# Designing a nanobody against 6-carboxy-5,6,7,8-tetrahydropterin synthase

The target, 6-carboxy-5,6,7,8-tetrahydropterin synthase from Phycisphaerae: MRLQRDVMPFQIASVRKFCAAHALKLYDGSMEPVHGHNWRVQVRVSADKLDAIGVVMDFHELEHLIDQLVVPWHNRHLNECPPFTTELNPTAENVAFHIGRSLKLPSGVTLLSVEVWETDENSALFEL

The starting binder, a 112-residue nanobody: EVQLVESGGGLVQAGGSLRLSCVASGIIVSENELAWYRQPPGNERDWVATIFEENTFYADSVKGRFTVSRDNAKNTLYLQMNSLEPEDTATYYCWDHGSKIWGQGTLVTVSS

The site on the target comprises the strand segments Cys19 to Ala21 and His35 to Asn38, the loop residues Pro33, Val34 and His74 to His77, and Glu80 in a helix. The binder meets it with its three complementarity-determining regions (CDRs) and part of its framework. Numbering is sequential along each chain and follows no antibody scheme.

Every verdict on binding here is computed from predicted structures, and nothing is measured. Each candidate makes one substitution in the working design, the best so far, and is compared with it.

## 1. Glu33Gln

The binder's Glu33, in CDR1, rests against target His35 and hydrogen-bonds to the backbone of target Gly36. Glutamine keeps its length but removes the charge.

Predicted binding is weaker. Gln33 makes the same contacts, so these do not explain the loss, though the comparison suggests that the carboxylate itself contributes.

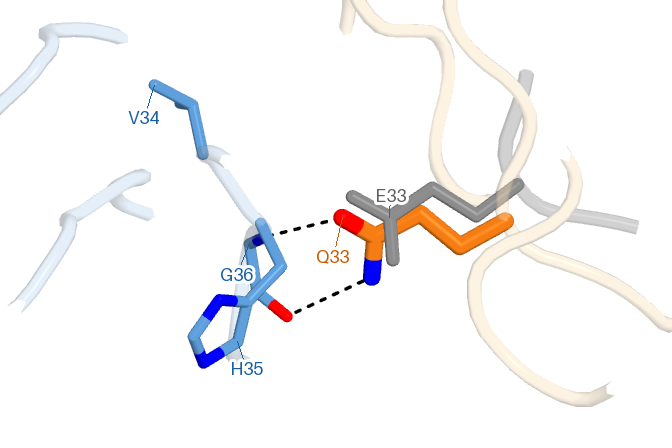
Glu33Gln beside target Val34, His35 and Gly36, with the old side chain gray, the new one orange and target residues blue. Only one of the repeated predictions is pictured each time, with dashes for its possible hydrogen bonds; the description keeps to bonds found in a majority of the models.

## 2. Glu53Asp

In CDR2, Glu53 forms a hydrogen bond with target Asn38. Aspartate carries the same charge on a side chain one carbon shorter.

The substitution is expected to hurt. Asp53 only grazes Asn38, probably because its carboxylate no longer reaches far enough to form the bond.

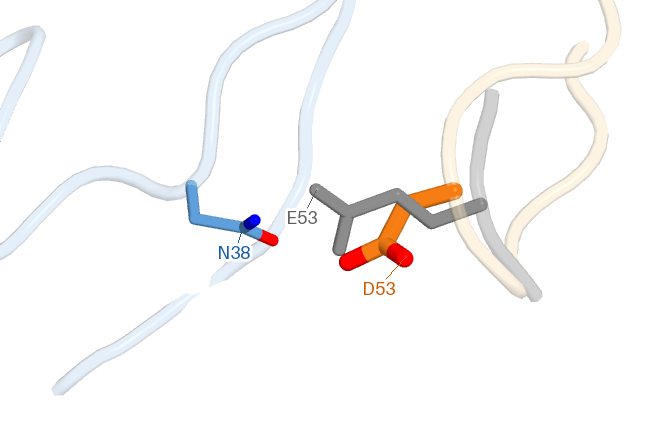
Glu53Asp with target Asn38.

## 3. Ala59Asp

Ala59 of CDR2 makes only marginal contact with target Glu80. This candidate exchanges its methyl group for an acidic side chain.

The result is weaker predicted binding. Asp59 puts a negative charge near that of Glu80, and repulsion between them is the likely cost.

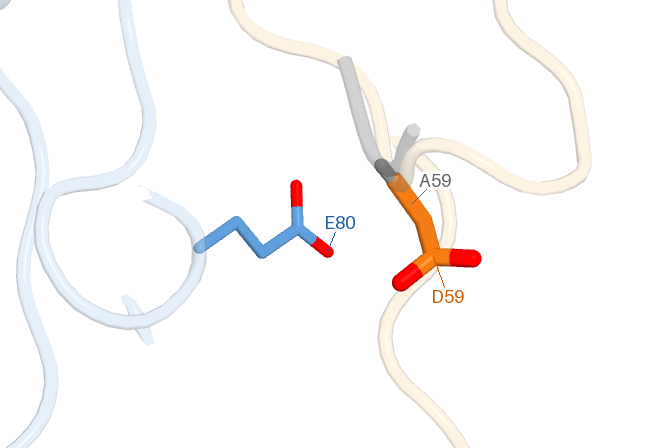
Ala59Asp with target Glu80.

## 4. Tyr58Ala

Tyr58, also in CDR2, just brushes target Glu80. Alanine removes its whole aromatic ring.

Predicted binding is stronger, and this candidate becomes the working design. Ala58 is no more engaged with Glu80 than tyrosine was, but its binder neighbour Phe57 gains contact with target Gly36. The benefit may therefore be indirect, arising from how this stretch of CDR2 settles against the target.

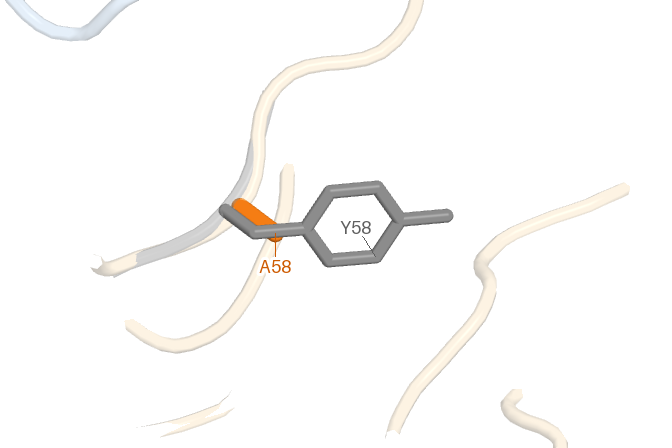
Tyr58Ala, with no target residue near enough to be drawn.

## 5. Phe57Gln

The ring of Phe57 in CDR2 lies across target Cys19, Ala20, Ala21, Gly36 and Asn75. Glutamine puts a flexible, polar side chain in its place.

Predicted binding is far weaker, and the binder can no longer be placed reliably on the target. A flat, nonpolar ring probably covers this patch of mostly small residues in a way that an amide cannot.

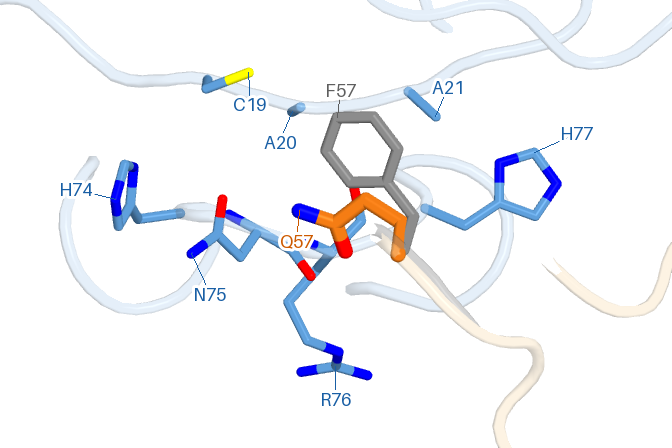
Phe57Gln laid onto the earlier design's pose, with target Cys19 to Ala21 and His74 to His77.

## 6. Trp95Asn

Trp95 in CDR3 leans on target Pro33. Here it becomes asparagine, which is smaller and more polar.

This is expected to hurt greatly, and no dependable model of the complex emerges. Aromatic faces pair well with proline rings, so losing that pairing is a plausible part of the cause.

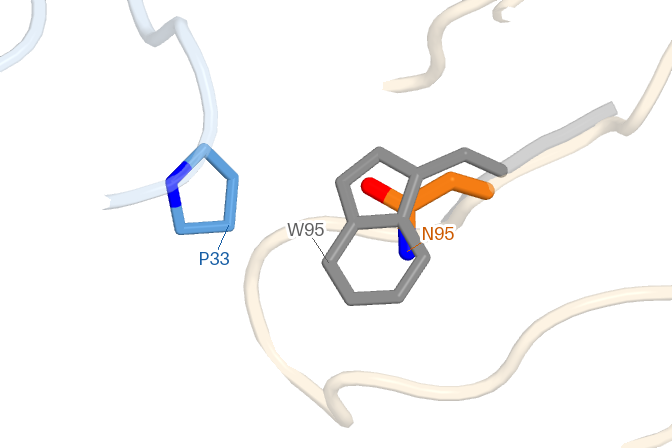
Trp95Asn with target Pro33.

## 7. Trp95Ser

The same CDR3 tryptophan, in contact with target Pro33, now becomes serine, with its short hydroxyl side chain.

Binding is predicted to be weaker than in the working design. Ser95 keeps no consistent contact with the target, again suggesting that the proline needs a broad partner. The contacts do not explain why serine costs less than asparagine.

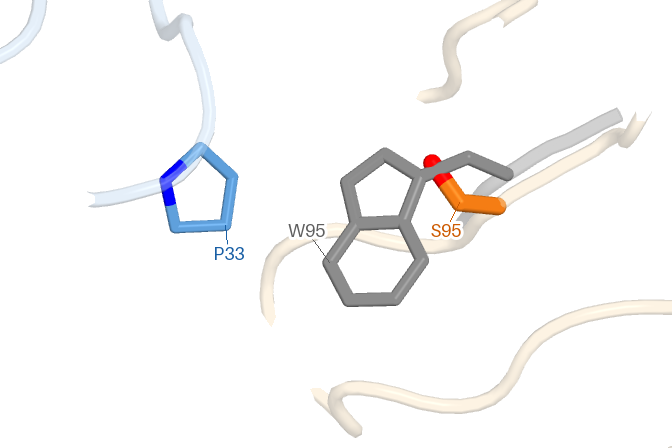
Trp95Ser with target Pro33.

## 8. Glu33Tyr

Tyrosine brings an aromatic ring to CDR1, where Glu33 meets target His35 and bonds to the Gly36 backbone.

The candidate has much weaker predicted binding, and its position on the target is uncertain. Besides lacking the charge, tyrosine may be too bulky and rigid for the space that glutamate occupies.

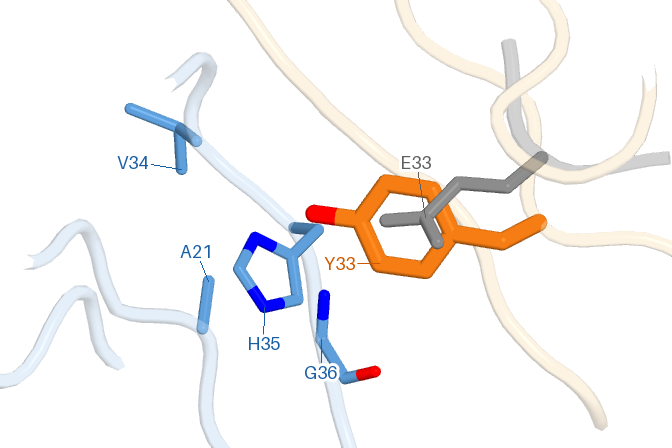
Glu33Tyr with target Ala21, Val34, His35 and Gly36.

## 9. Ala58His

The working design's Ala58 hardly reaches target Glu80. Histidine returns a ring to this CDR2 position, smaller and more polar than the original tyrosine.

The substitution is expected to help, and His58 is carried forward in the new working design. It too makes only glancing contact with Glu80, so the contacts leave the gain unexplained. An effect on the local shape of the binder is possible.

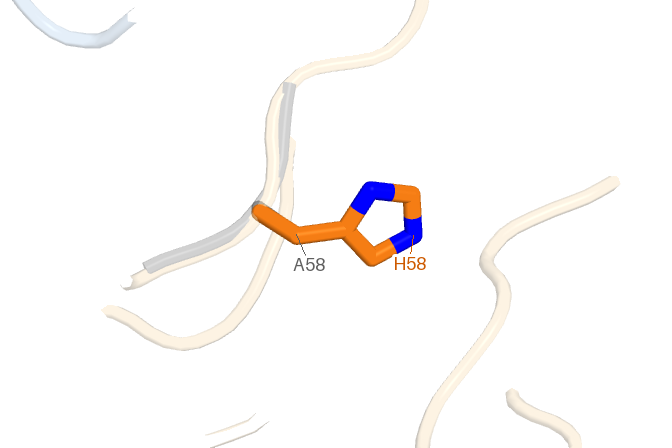
Ala58His, with no target residue close enough to appear.

## 10. Phe57Tyr

The binder's Phe57 covers target Cys19 to Ala21, Gly36 and Asn75. Tyrosine preserves the ring and adds a hydroxyl at its tip.

Predicted binding becomes far weaker, with no trustworthy arrangement of the two proteins. Aromatic character alone seems insufficient: the hydroxyl may crowd the patch or be buried without a partner. Together with the glutamine result, this suggests a preference for a wholly nonpolar ring.

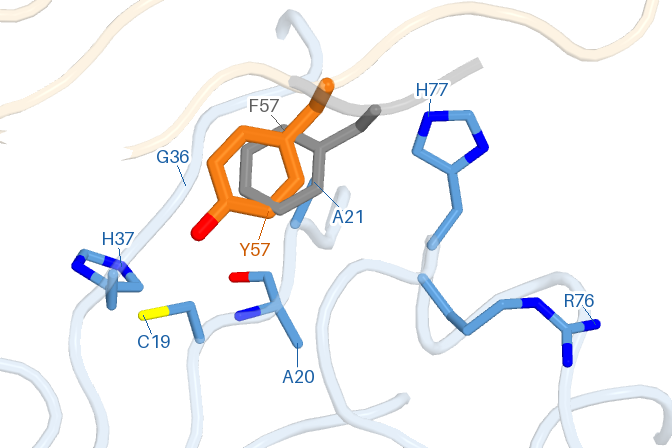
Phe57Tyr with target Cys19 to Ala21, Gly36, His37, Arg76 and His77.

## 11. Asn55Gly

Asn55 in CDR2 sits against target Cys19 and Asn75 and hydrogen-bonds to the latter. Glycine removes the side chain altogether.

Weaker predicted binding follows. Gly55 has no lasting contact with the target. The cost could come from having no side chain at all, or from the extra freedom glycine gives the backbone between the binder's Phe52 and Phe57.

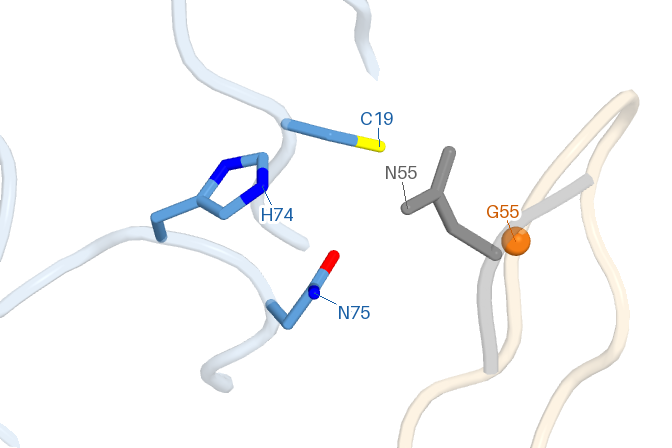
Asn55Gly with target Cys19, His74 and Asn75.

## 12. Glu33Ser

Serine offers a short, neutral hydrogen-bonding group in place of Glu33, the CDR1 partner of target His35 and Gly36.

It is expected to hurt badly. Ser33 retains both the packing and the backbone hydrogen bond, but the interface shifts elsewhere. Binder Tyr37 gains contact with target Pro33, while binder Thr50 meets target His35 and bonds to the Val34 backbone. Meanwhile, binder Phe57 leaves target Cys19 and Gly36, and binder Asp60 loses its salt bridge to target Arg76. Keeping the local contacts with a shorter side chain may pull the binder out of its better position.

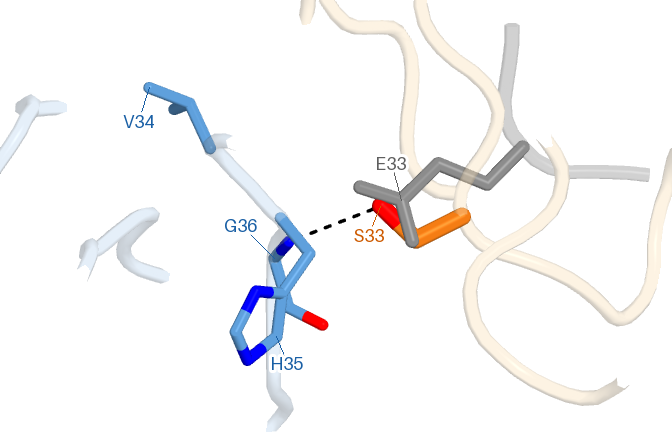
Glu33Ser with target Val34, His35 and Gly36.

## 13. Glu33Thr

Glu33, still against target His35 and bonded to Gly36 in the working design, now becomes threonine, a branched residue bearing a hydroxyl and a methyl group.

Predicted binding is much weaker. Thr33 scarcely reaches either target residue, although binder Tyr37 gains contact with target Pro33. The likely reading is that glutamate's reach matters along with its charge.

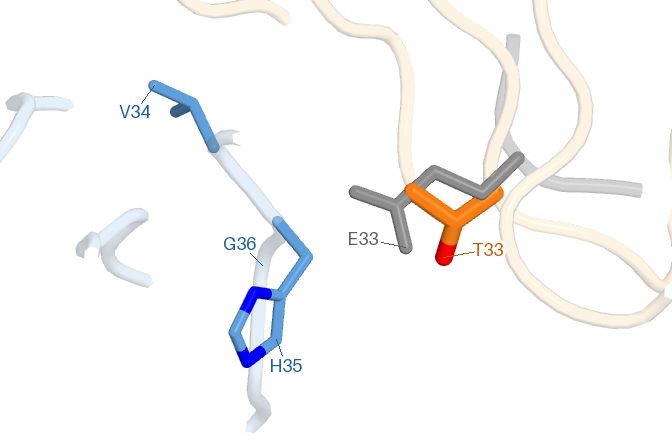
Glu33Thr with target Val34, His35 and Gly36.

## 14. Asn55Ala

Alanine trims Asn55 of CDR2 to a methyl group. The asparagine touches target Cys19 and Asn75 and hydrogen-bonds to Asn75.

Predicted binding is about the same, and the working design keeps Asn55. Ala55 only skims those target residues, so the hydrogen bond appears dispensable. The contrast with glycine suggests that even a minimal side chain suffices, perhaps by restraining the loop.

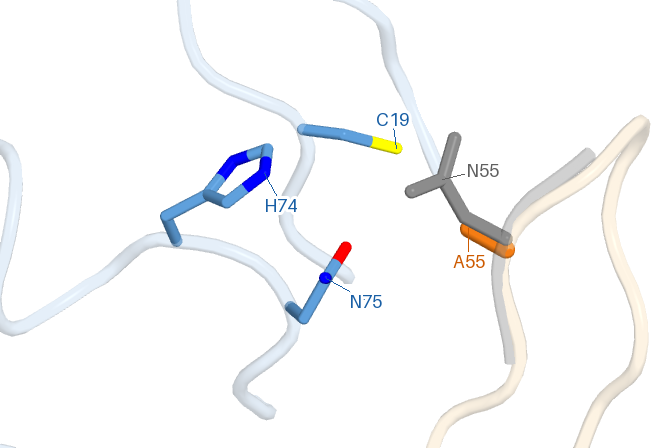
Asn55Ala with target Cys19, His74 and Asn75.

## 15. Phe52Thr

Phe52 in CDR2 presses against target Cys19, Gly36 and His37. Threonine is smaller and partly polar.

This substitution is expected to hurt severely. Thr52 has no stable contact with the target. The hydrogen bond to target Asn38 passes from binder Glu53 to Glu54, and binder Asn55 loses its packing against target Asn75. The ring probably both covers the target's strands and positions the surrounding loop.

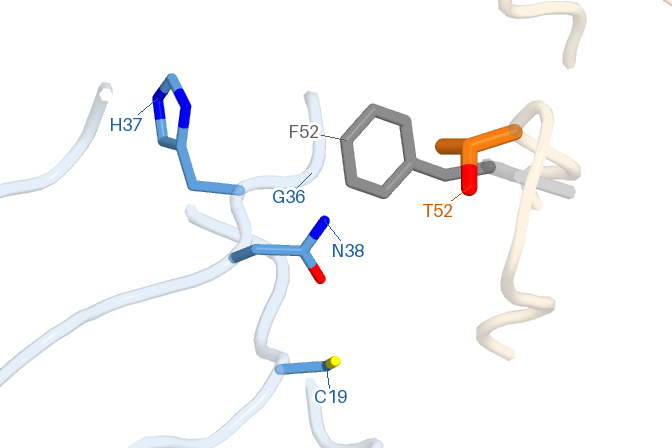
Phe52Thr with target Cys19, Gly36, His37 and Asn38.

## 16. Phe52Leu

Leucine keeps the hydrophobic character of binder Phe52, presenting a branched side chain where the ring meets target Cys19, Gly36 and His37.

The modelled binding is far weaker. Leu52 still contacts Gly36 and His37 but misses Cys19, and binder Asn55 no longer packs against target Asn75. Hydrophobicity apparently cannot stand in for the ring's length and flat face.

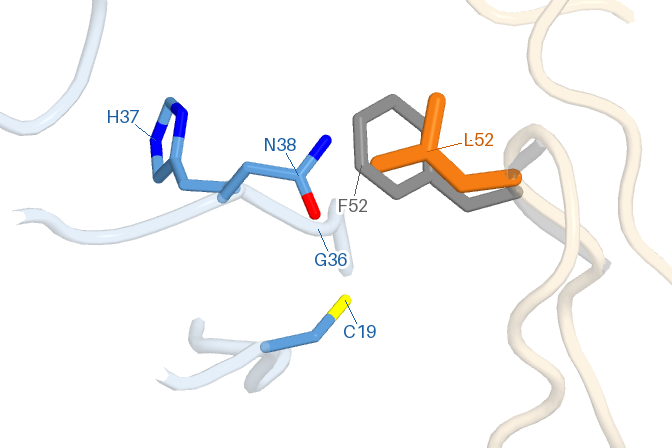
Phe52Leu with target Cys19, Gly36, His37 and Asn38.

## 17. Phe52Ala

Alanine leaves only a methyl group where the binder's Phe52 spans target Cys19, Gly36 and His37.

Binding is predicted to be much weaker, and the model settles on no convincing placement. Removing the ring presumably leaves a gap over the target's strands.

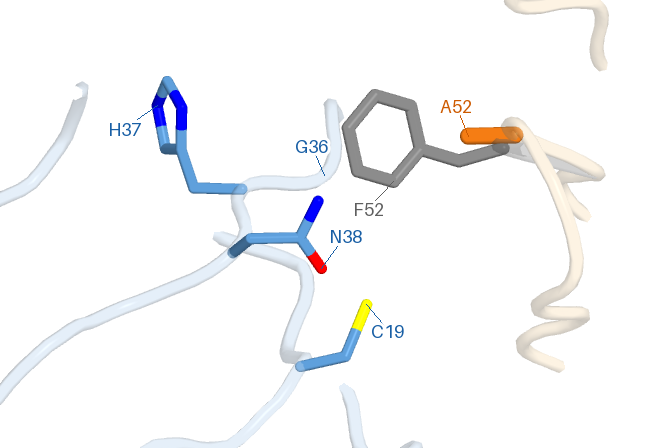
Phe52Ala laid onto the earlier design's pose, with target Cys19, Gly36, His37 and Asn38.

## 18. Phe52Glu

Glutamate introduces a flexible, charged side chain in place of the CDR2 ring that lies on target Cys19, Gly36 and His37.

The change is expected to hurt greatly, and the geometry of the complex is left in doubt. The loss of the ring is probably compounded by the cost of stripping water from a carboxylate.

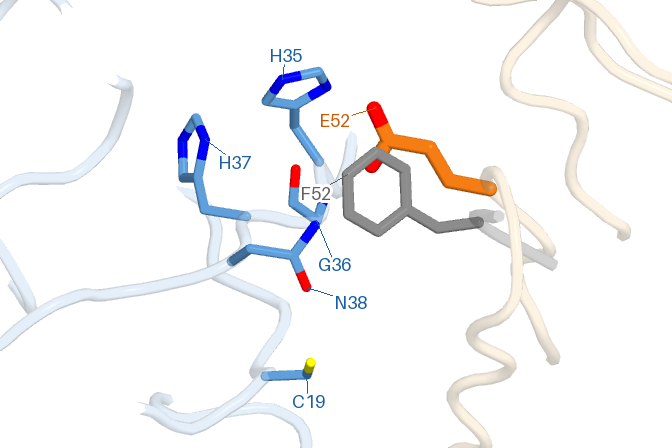
Phe52Glu with target Cys19 and His35 to Asn38.

## The final design and what this target wants

The best design overall is candidate 9: EVQLVESGGGLVQAGGSLRLSCVASGIIVSENELAWYRQPPGNERDWVATIFEENTFHADSVKGRFTVSRDNAKNTLYLQMNSLEPEDTATYYCWDHGSKIWGQGTLVTVSS

It differs from the start only by Tyr58His, reached by way of alanine. Its predicted binding is stronger than the starting design's, and its interface is modelled with confidence.

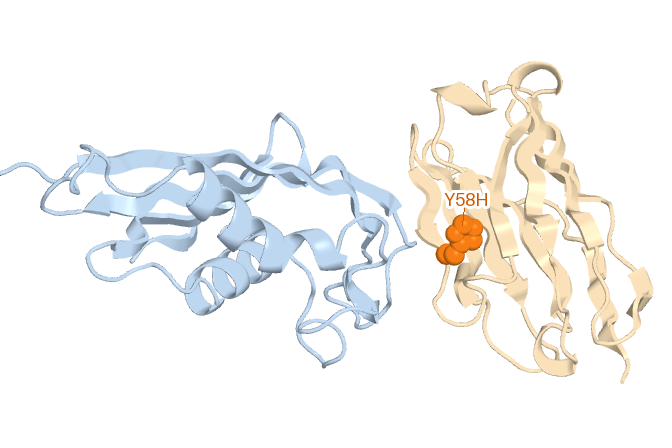
The final complex, with the target pale blue, the binder pale orange and the changed side chain, His58, as orange spheres.

The predictions favor phenylalanine at binder positions 52 and 57, forming a flat, nonpolar cover over the target's strands around Cys19 and Gly36. Even the conservative Phe52Leu and Phe57Tyr are expected to hurt greatly. They also favor tryptophan at 95 against target Pro33, a long, acidic glutamate at 33 beside target His35 and Gly36, and glutamate at 53 to reach target Asn38.

In the model, the binder's framework adds Tyr37 at the backbone of target Val34, Trp47 against target Val34 and His77, and Asp60 in a salt bridge with target Arg76. His97 of CDR3 rests on target His35. None of these binder positions is varied, so their preferences remain unknown.

The room for change lies beside the main contacts. Binder position 58 does best with histidine among the residues tried, despite hardly meeting the target, and position 55 accepts asparagine or alanine. The predictions argue against glycine at 55, aspartate at 59 near target Glu80, shortening Glu33 or Glu53, and giving up the rings of Phe52, Phe57 or Trp95.